Editing a nanobody against a Herbiconiux siderophore-interacting protein

The target was a siderophore-interacting protein from Herbiconiux, possibly just one domain of it. The site was a stretch of beta strands with neighbouring loops and a little helix, mixing hydrophobic and charged side chains.

Target sequence: MTAEPESLRELRLALTLGDRIAVETVLDDAVVLVADRGRDSSPVRGRAAVGRALLAELGGLPGRVVLGAHDVNGETGIVARADGRVVAVLLAELRNDGVAAVWLVTSPAKLSRWW

Starting nanobody: EVQLVESGGGQVETGGSLRLSCQASGSTSSILMMAWFRQRPGKEREFVATIGARGSWTTYGSSVKGRFTISRDNAKSTVYLQMNSLKPEDTAVYYCYAALRYDDSWGQGTQVTVSS

Numbering runs sequentially along each chain, not by an antibody scheme. All structures and binding effects here were model predictions, and experiments might show otherwise. Each step edited the baseline, meaning the best design up to then, and was compared with it.

The first step, L100Q with D104W, gave a poorer predicted binder. Both CDR3 residues had held the target's R45, L100 by a backbone hydrogen bond and D104 by a salt bridge. Tryptophan cannot supply that negative charge, a plausible cost, though the variant could not be placed reliably.

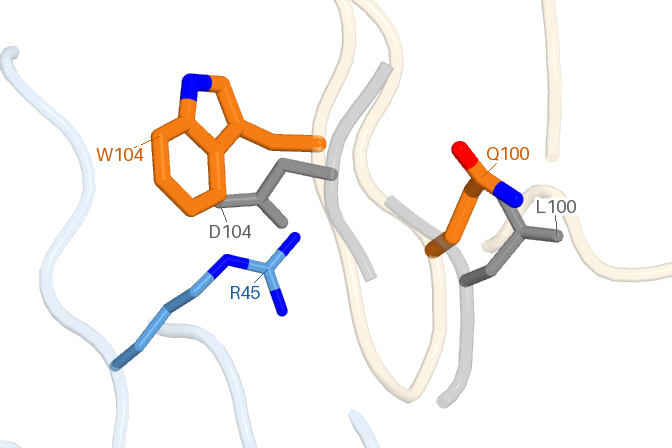
L100Q and D104W near target R45, with old side chains gray, new ones orange and target residues blue. Only one of the repeated predictions is pictured each time, with dashes for its possible hydrogen bonds; some don't hold up in repeat predictions, and the text doesn't count them.

W57V with Y102Q was predicted to be deleterious. In CDR2, W57 had rested against target L91 and W103, while Y102 in CDR3 had hydrogen-bonded to target D29 and leaned on A30. The new pose was uncertain, but valine probably covered too little of the hydrophobic patch.

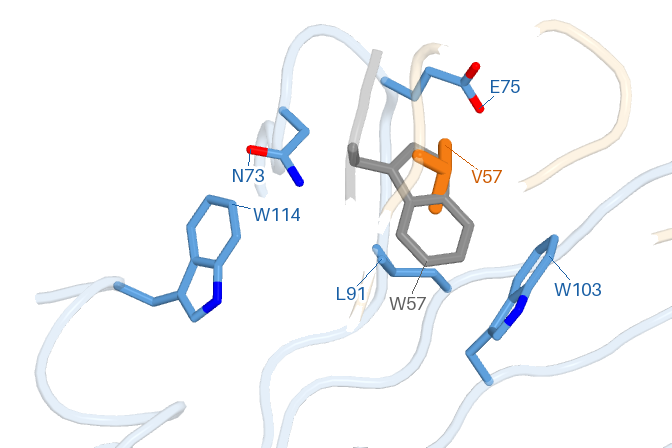
W57V with target L91, W103 and nearby residues.

With R54G and A99V, the nanobody was less likely to bind, by the model. Glycine removed the CDR2 arginine's salt bridge to target E75, and valine added bulk where CDR3's A99 had grazed target V32 and R45. No dependable pose emerged, and either edit could have been responsible.

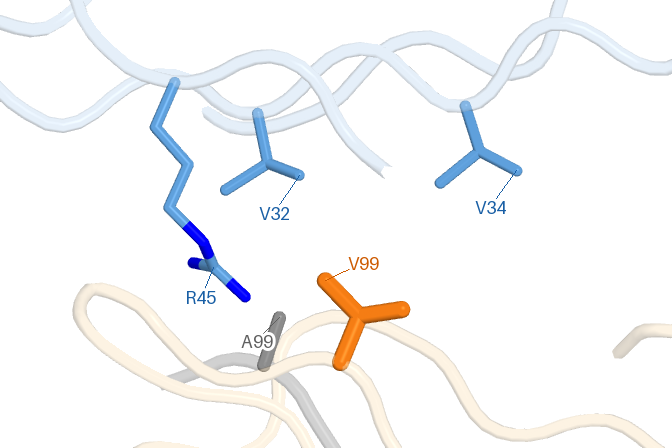
A99V with target V32, V34 and R45.

L32E with D104W was predicted to bind more weakly. CDR1's L32 had lain against target R95, A100 and A101. The variant's placement was unclear, but it put a charge on a partly nonpolar contact while again giving up the salt bridge to target R45.

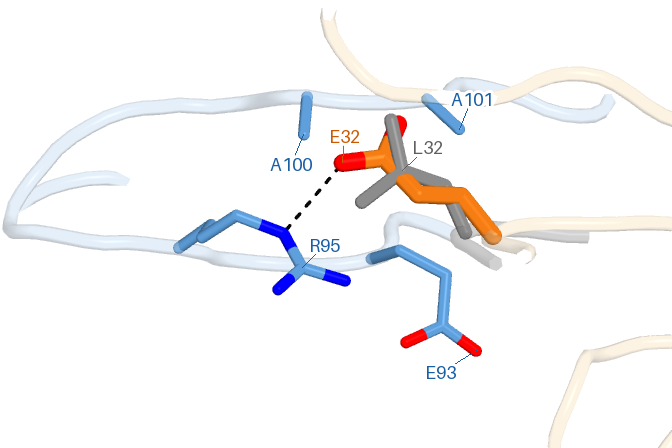
L32E with target E93, R95, A100 and A101.

The pair R54Y and D104E was predicted to be damaging, and left the binding mode unresolved. Glutamate kept the negative charge that had paired with target R45, though on a longer arm. Tyrosine could not reproduce the salt bridge to target E75, perhaps the greater loss.

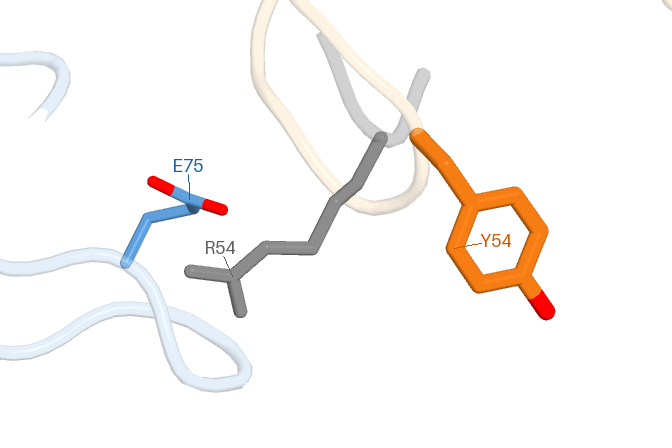
R54Y beside target E75.

L32V with D104V made a poorer predicted binder, without a trustworthy pose. Valine kept binder position 32 hydrophobic but shortened its reach toward target A100 and A101. At binder position 104, it removed the charge facing target R45.

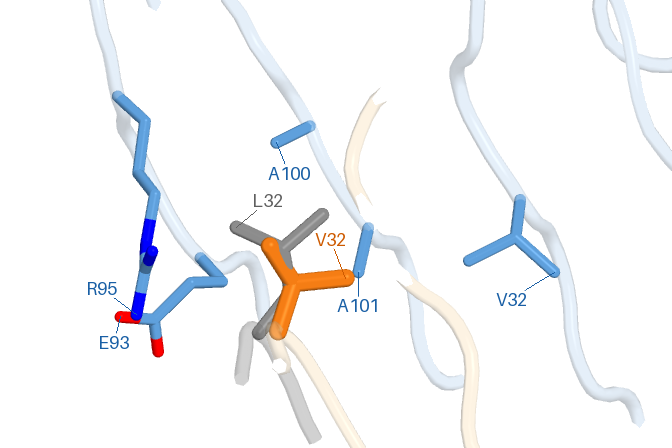
L32V with target V32, E93, R95, A100 and A101.

M33A alone was predicted to weaken binding. This CDR1 methionine had nestled against target V34, A101 and W103. The variant could not be positioned with confidence, but trimming a long, flexible side chain to a methyl group likely left that hydrophobic surface unfilled.

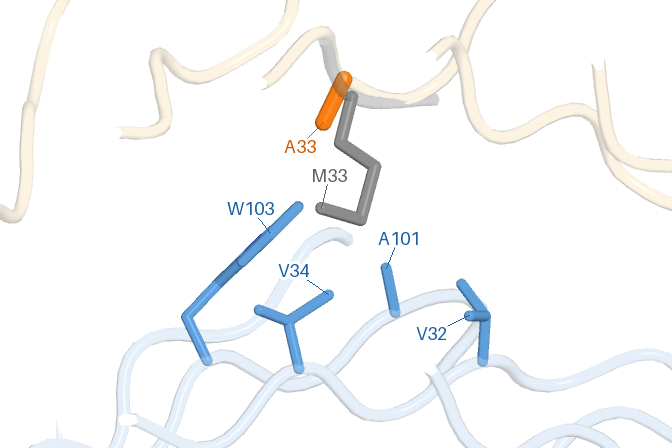
M33A with target V32, V34, A101 and W103.

S56L, in CDR2, was predicted to be deleterious. Serine had only brushed target N73 and E75. Leucine's placement was uncertain, but its side chain cannot hydrogen-bond and presumably suited those polar neighbours poorly.

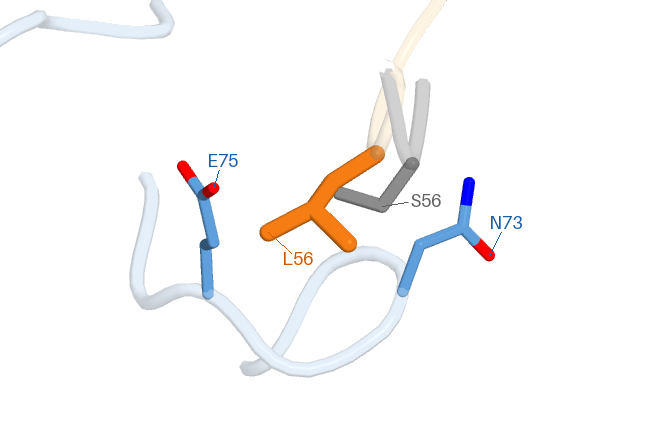
S56L laid onto the earlier design's pose, beside target N73 and E75.

A53K produced a better predicted binder. The CDR2 alanine had scarcely reached target E93, whereas lysine lay against it. No salt bridge appeared at this stage, so added contact and a positive charge near an acidic patch were the likely benefits. Although binder I31 lost its backbone hydrogen bond to target R95, this became the baseline.

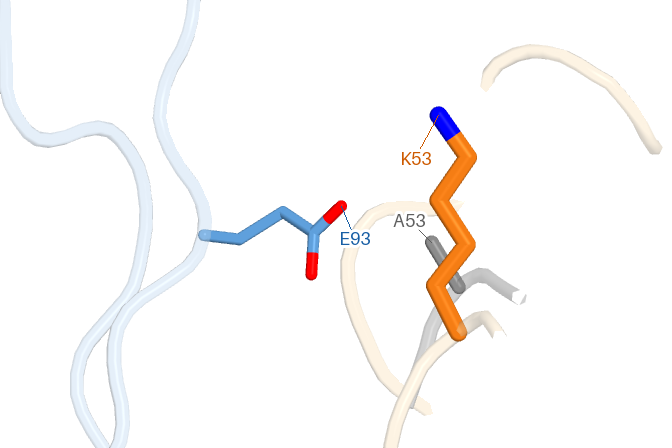
A53K beside target E93.

M33F with R54L was far less likely to bind, by the model, and its pose was unreliable. A rigid ring replaced the methionine on target V34 and W103, and leucine removed the salt bridge to target E75. Poor fit, lost charge or both could explain the drop.

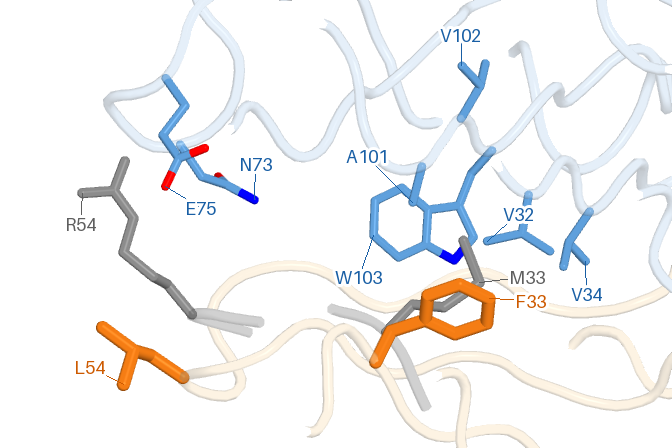
M33F and R54L with target V34, E75, W103 and their neighbours.

L32K on its own was predicted to be damaging. Leucine had been touching target A100, and the lysine variant found no convincing placement. With glutamate and valine also appearing in poorer designs, a full-length nonpolar side chain seemed to suit this spot.

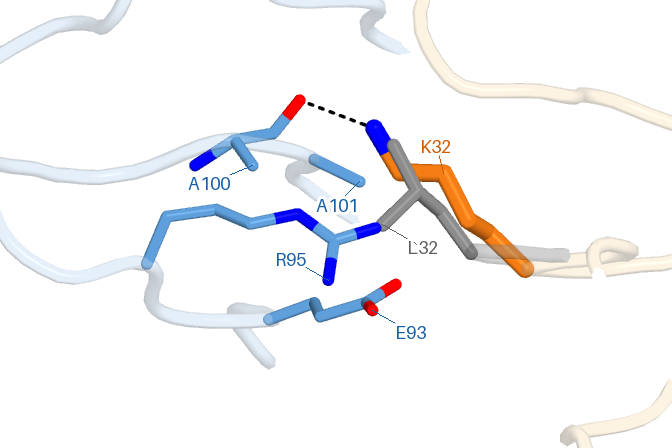
L32K with target E93, R95, A100 and A101.

T59I with Y102P was predicted to be neutral. In CDR2, isoleucine kept threonine's contact with target V105 and added W103. Proline lost the hydrogen bond to target D29 and only skimmed A30 and R45. Binder R101 gained contact with target D28, but backbone hydrogen bonds from binder Y60 to target K110 and binder R101 to target R45 disappeared. Gains and losses may have cancelled, and the baseline stayed.

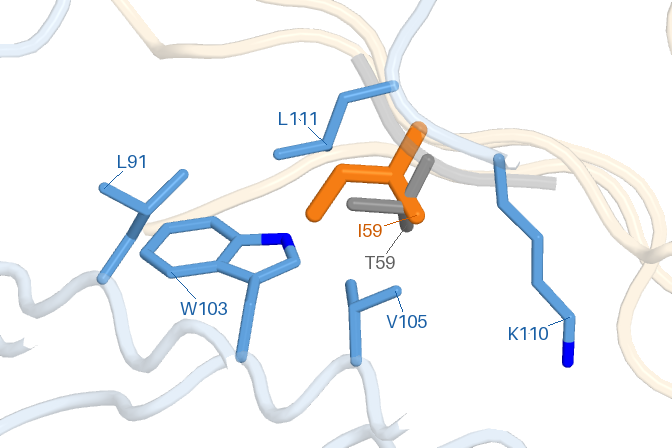
T59I with target W103, V105 and surrounding residues.

S56N with D103E was predicted to bind far more tightly. In the baseline, S56 had hydrogen-bonded to target E75. Asparagine kept that bond and added hydrogen bonds with target N73, involving backbone atoms on both sides. In CDR3, E103 simply retained the backbone bond to target R45. Binder K53 traded its close contact with target E93 for a salt bridge, and binder F37 reached target V34. The new polar network suggested that asparagine mattered more, though it was not tested alone. Both edits were carried forward.

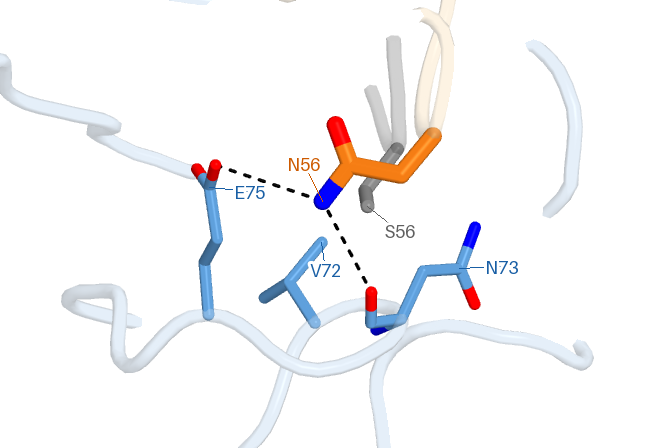
S56N with target V72, N73 and E75.

T50R gave a much poorer predicted binder. The small CDR2 threonine had both touched and hydrogen-bonded to target W103. No reliable pose remained with arginine, which was probably too large and too charged for a snug position beside that ring.

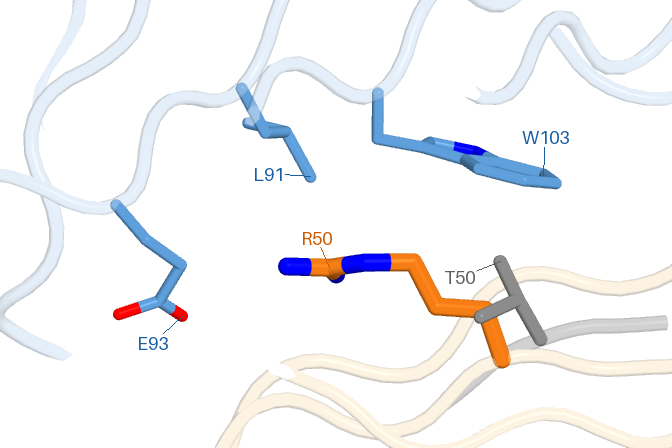
T50R with target L91, E93 and W103.

N56K with D104I was predicted to be strongly deleterious, leaving the pose in doubt. The edits removed the asparagine that bonded to target N73 and E75 and the aspartate that paired with target R45. Any attraction between lysine and target E75 apparently did not compensate.

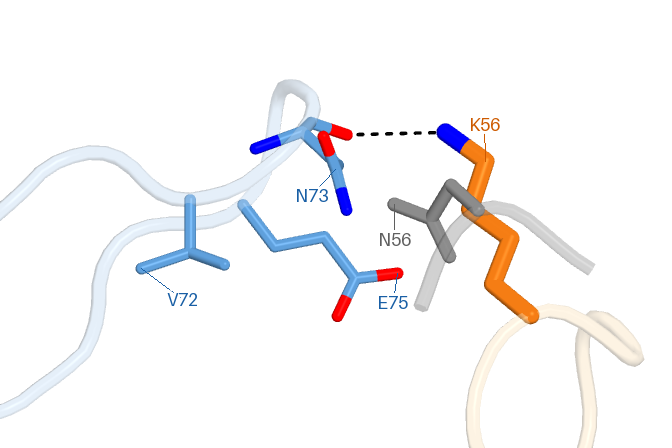
N56K with target V72, N73 and E75.

I51P with T59N, both in CDR2, was predicted to be advantageous. Neither isoleucine nor proline at 51 made steady contact with the target. N59 kept the contact with target V105 and added a hydrogen bond to D36. Binder K53 gained close contact and a salt bridge with target E75, plus a hydrogen bond to the target's A92 backbone. Binder R101 also no longer sat near the like-charged target R95. Proline may have helped by shaping the loop, but the edits' shares could not be separated. Both entered the baseline.

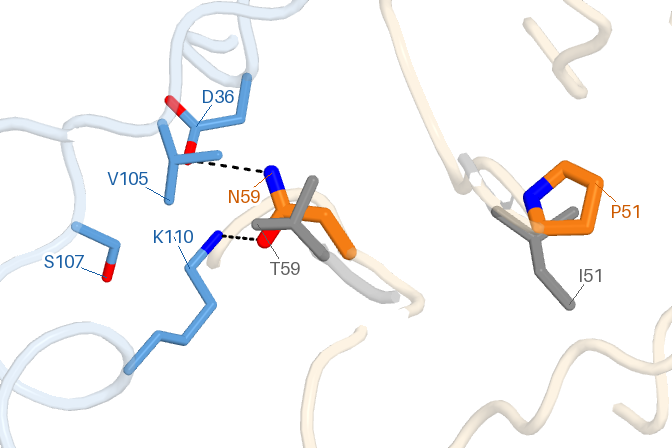
T59N and I51P with target D36, V105, S107 and K110.

The model rated N56G with Y102L much less likely to bind. Glycine lost the hydrogen bonds to target N73 and E75, and leucine lost the one to target D29, only grazing A30 and R45. Binder F37 also lost contact with target V34 and S42, and binder W57 its hydrogen bond to target E75. Since Y102P had been tolerated alongside T59I, losing the asparagine was the likelier cause.

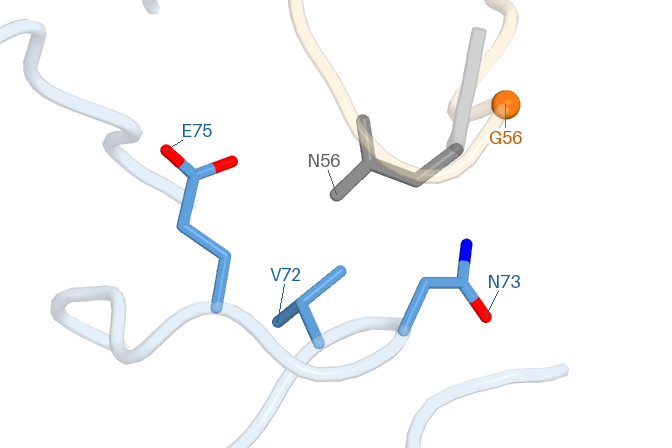
N56G with target V72, N73 and E75.

K53S with Y102E was predicted to bind far more weakly. Lysine had formed salt bridges with target E75 and E93, bonded to the A92 backbone and lain against W103; serine managed only a hydrogen bond to E93. Glutamate at 102 lost the bond to target D29 and added negative charge near that acidic loop. Binder T50 lost its hydrogen bond to target W103, and binder A99 its contact with target V32. Both edits plausibly contributed.

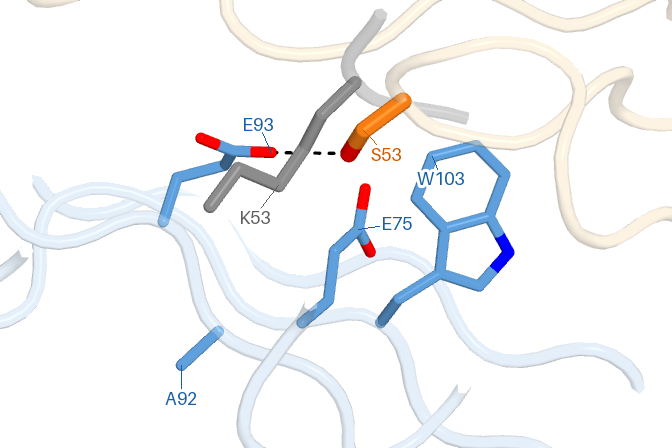
K53S with target E75, A92, E93 and W103.

The best design overall carried I51P, A53K, S56N, T59N and D103E. It was a far better predicted binder than the start, and its interface was modelled with confidence.

Final sequence: EVQLVESGGGQVETGGSLRLSCQASGSTSSILMMAWFRQRPGKEREFVATPGKRGNWTNYGSSVKGRFTISRDNAKSTVYLQMNSLKPEDTAVYYCYAALRYEDSWGQGTQVTVSS

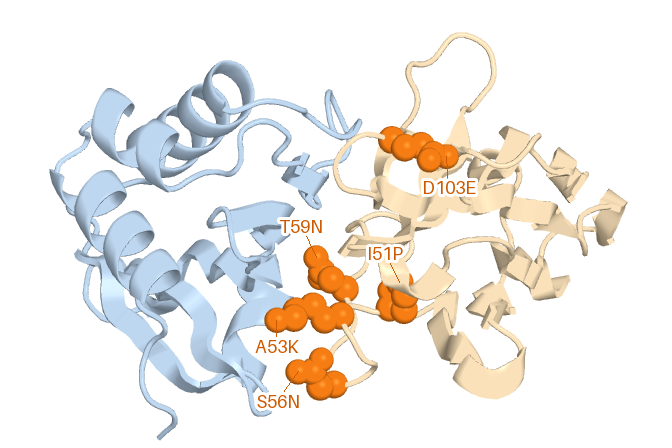
The whole final complex, with the target pale blue, the binder pale orange and side chains that differ from the start as orange spheres.

Against this target, the predictions favored a hydrophobic centre with well-matched polar groups around it. Binder M33 and W57 covered the patch formed by target V32, V34, L91 and W103, with a small T50 beside W103 and a nonpolar L32 on A100. Framework F37 and F47 extended the contact along target V34 and the adjoining loop, though neither was edited.

The gains centred on CDR2: a long positive side chain at 53 for target E75 and E93, an asparagine at 56 for target N73 and E75, and a compact polar residue at 59 for target D36. In CDR3, binder R101 paired with target D28, D29 and D97, while the backbone and D104 held target R45.

The predictions argued against shrinking binder M33, putting lysine at 32, crowding position 50 with arginine, or placing leucine at 56. Designs that replaced binder R54, W57 or D104 also fared worse, but those edits always came paired with another, so the case for keeping each was less certain.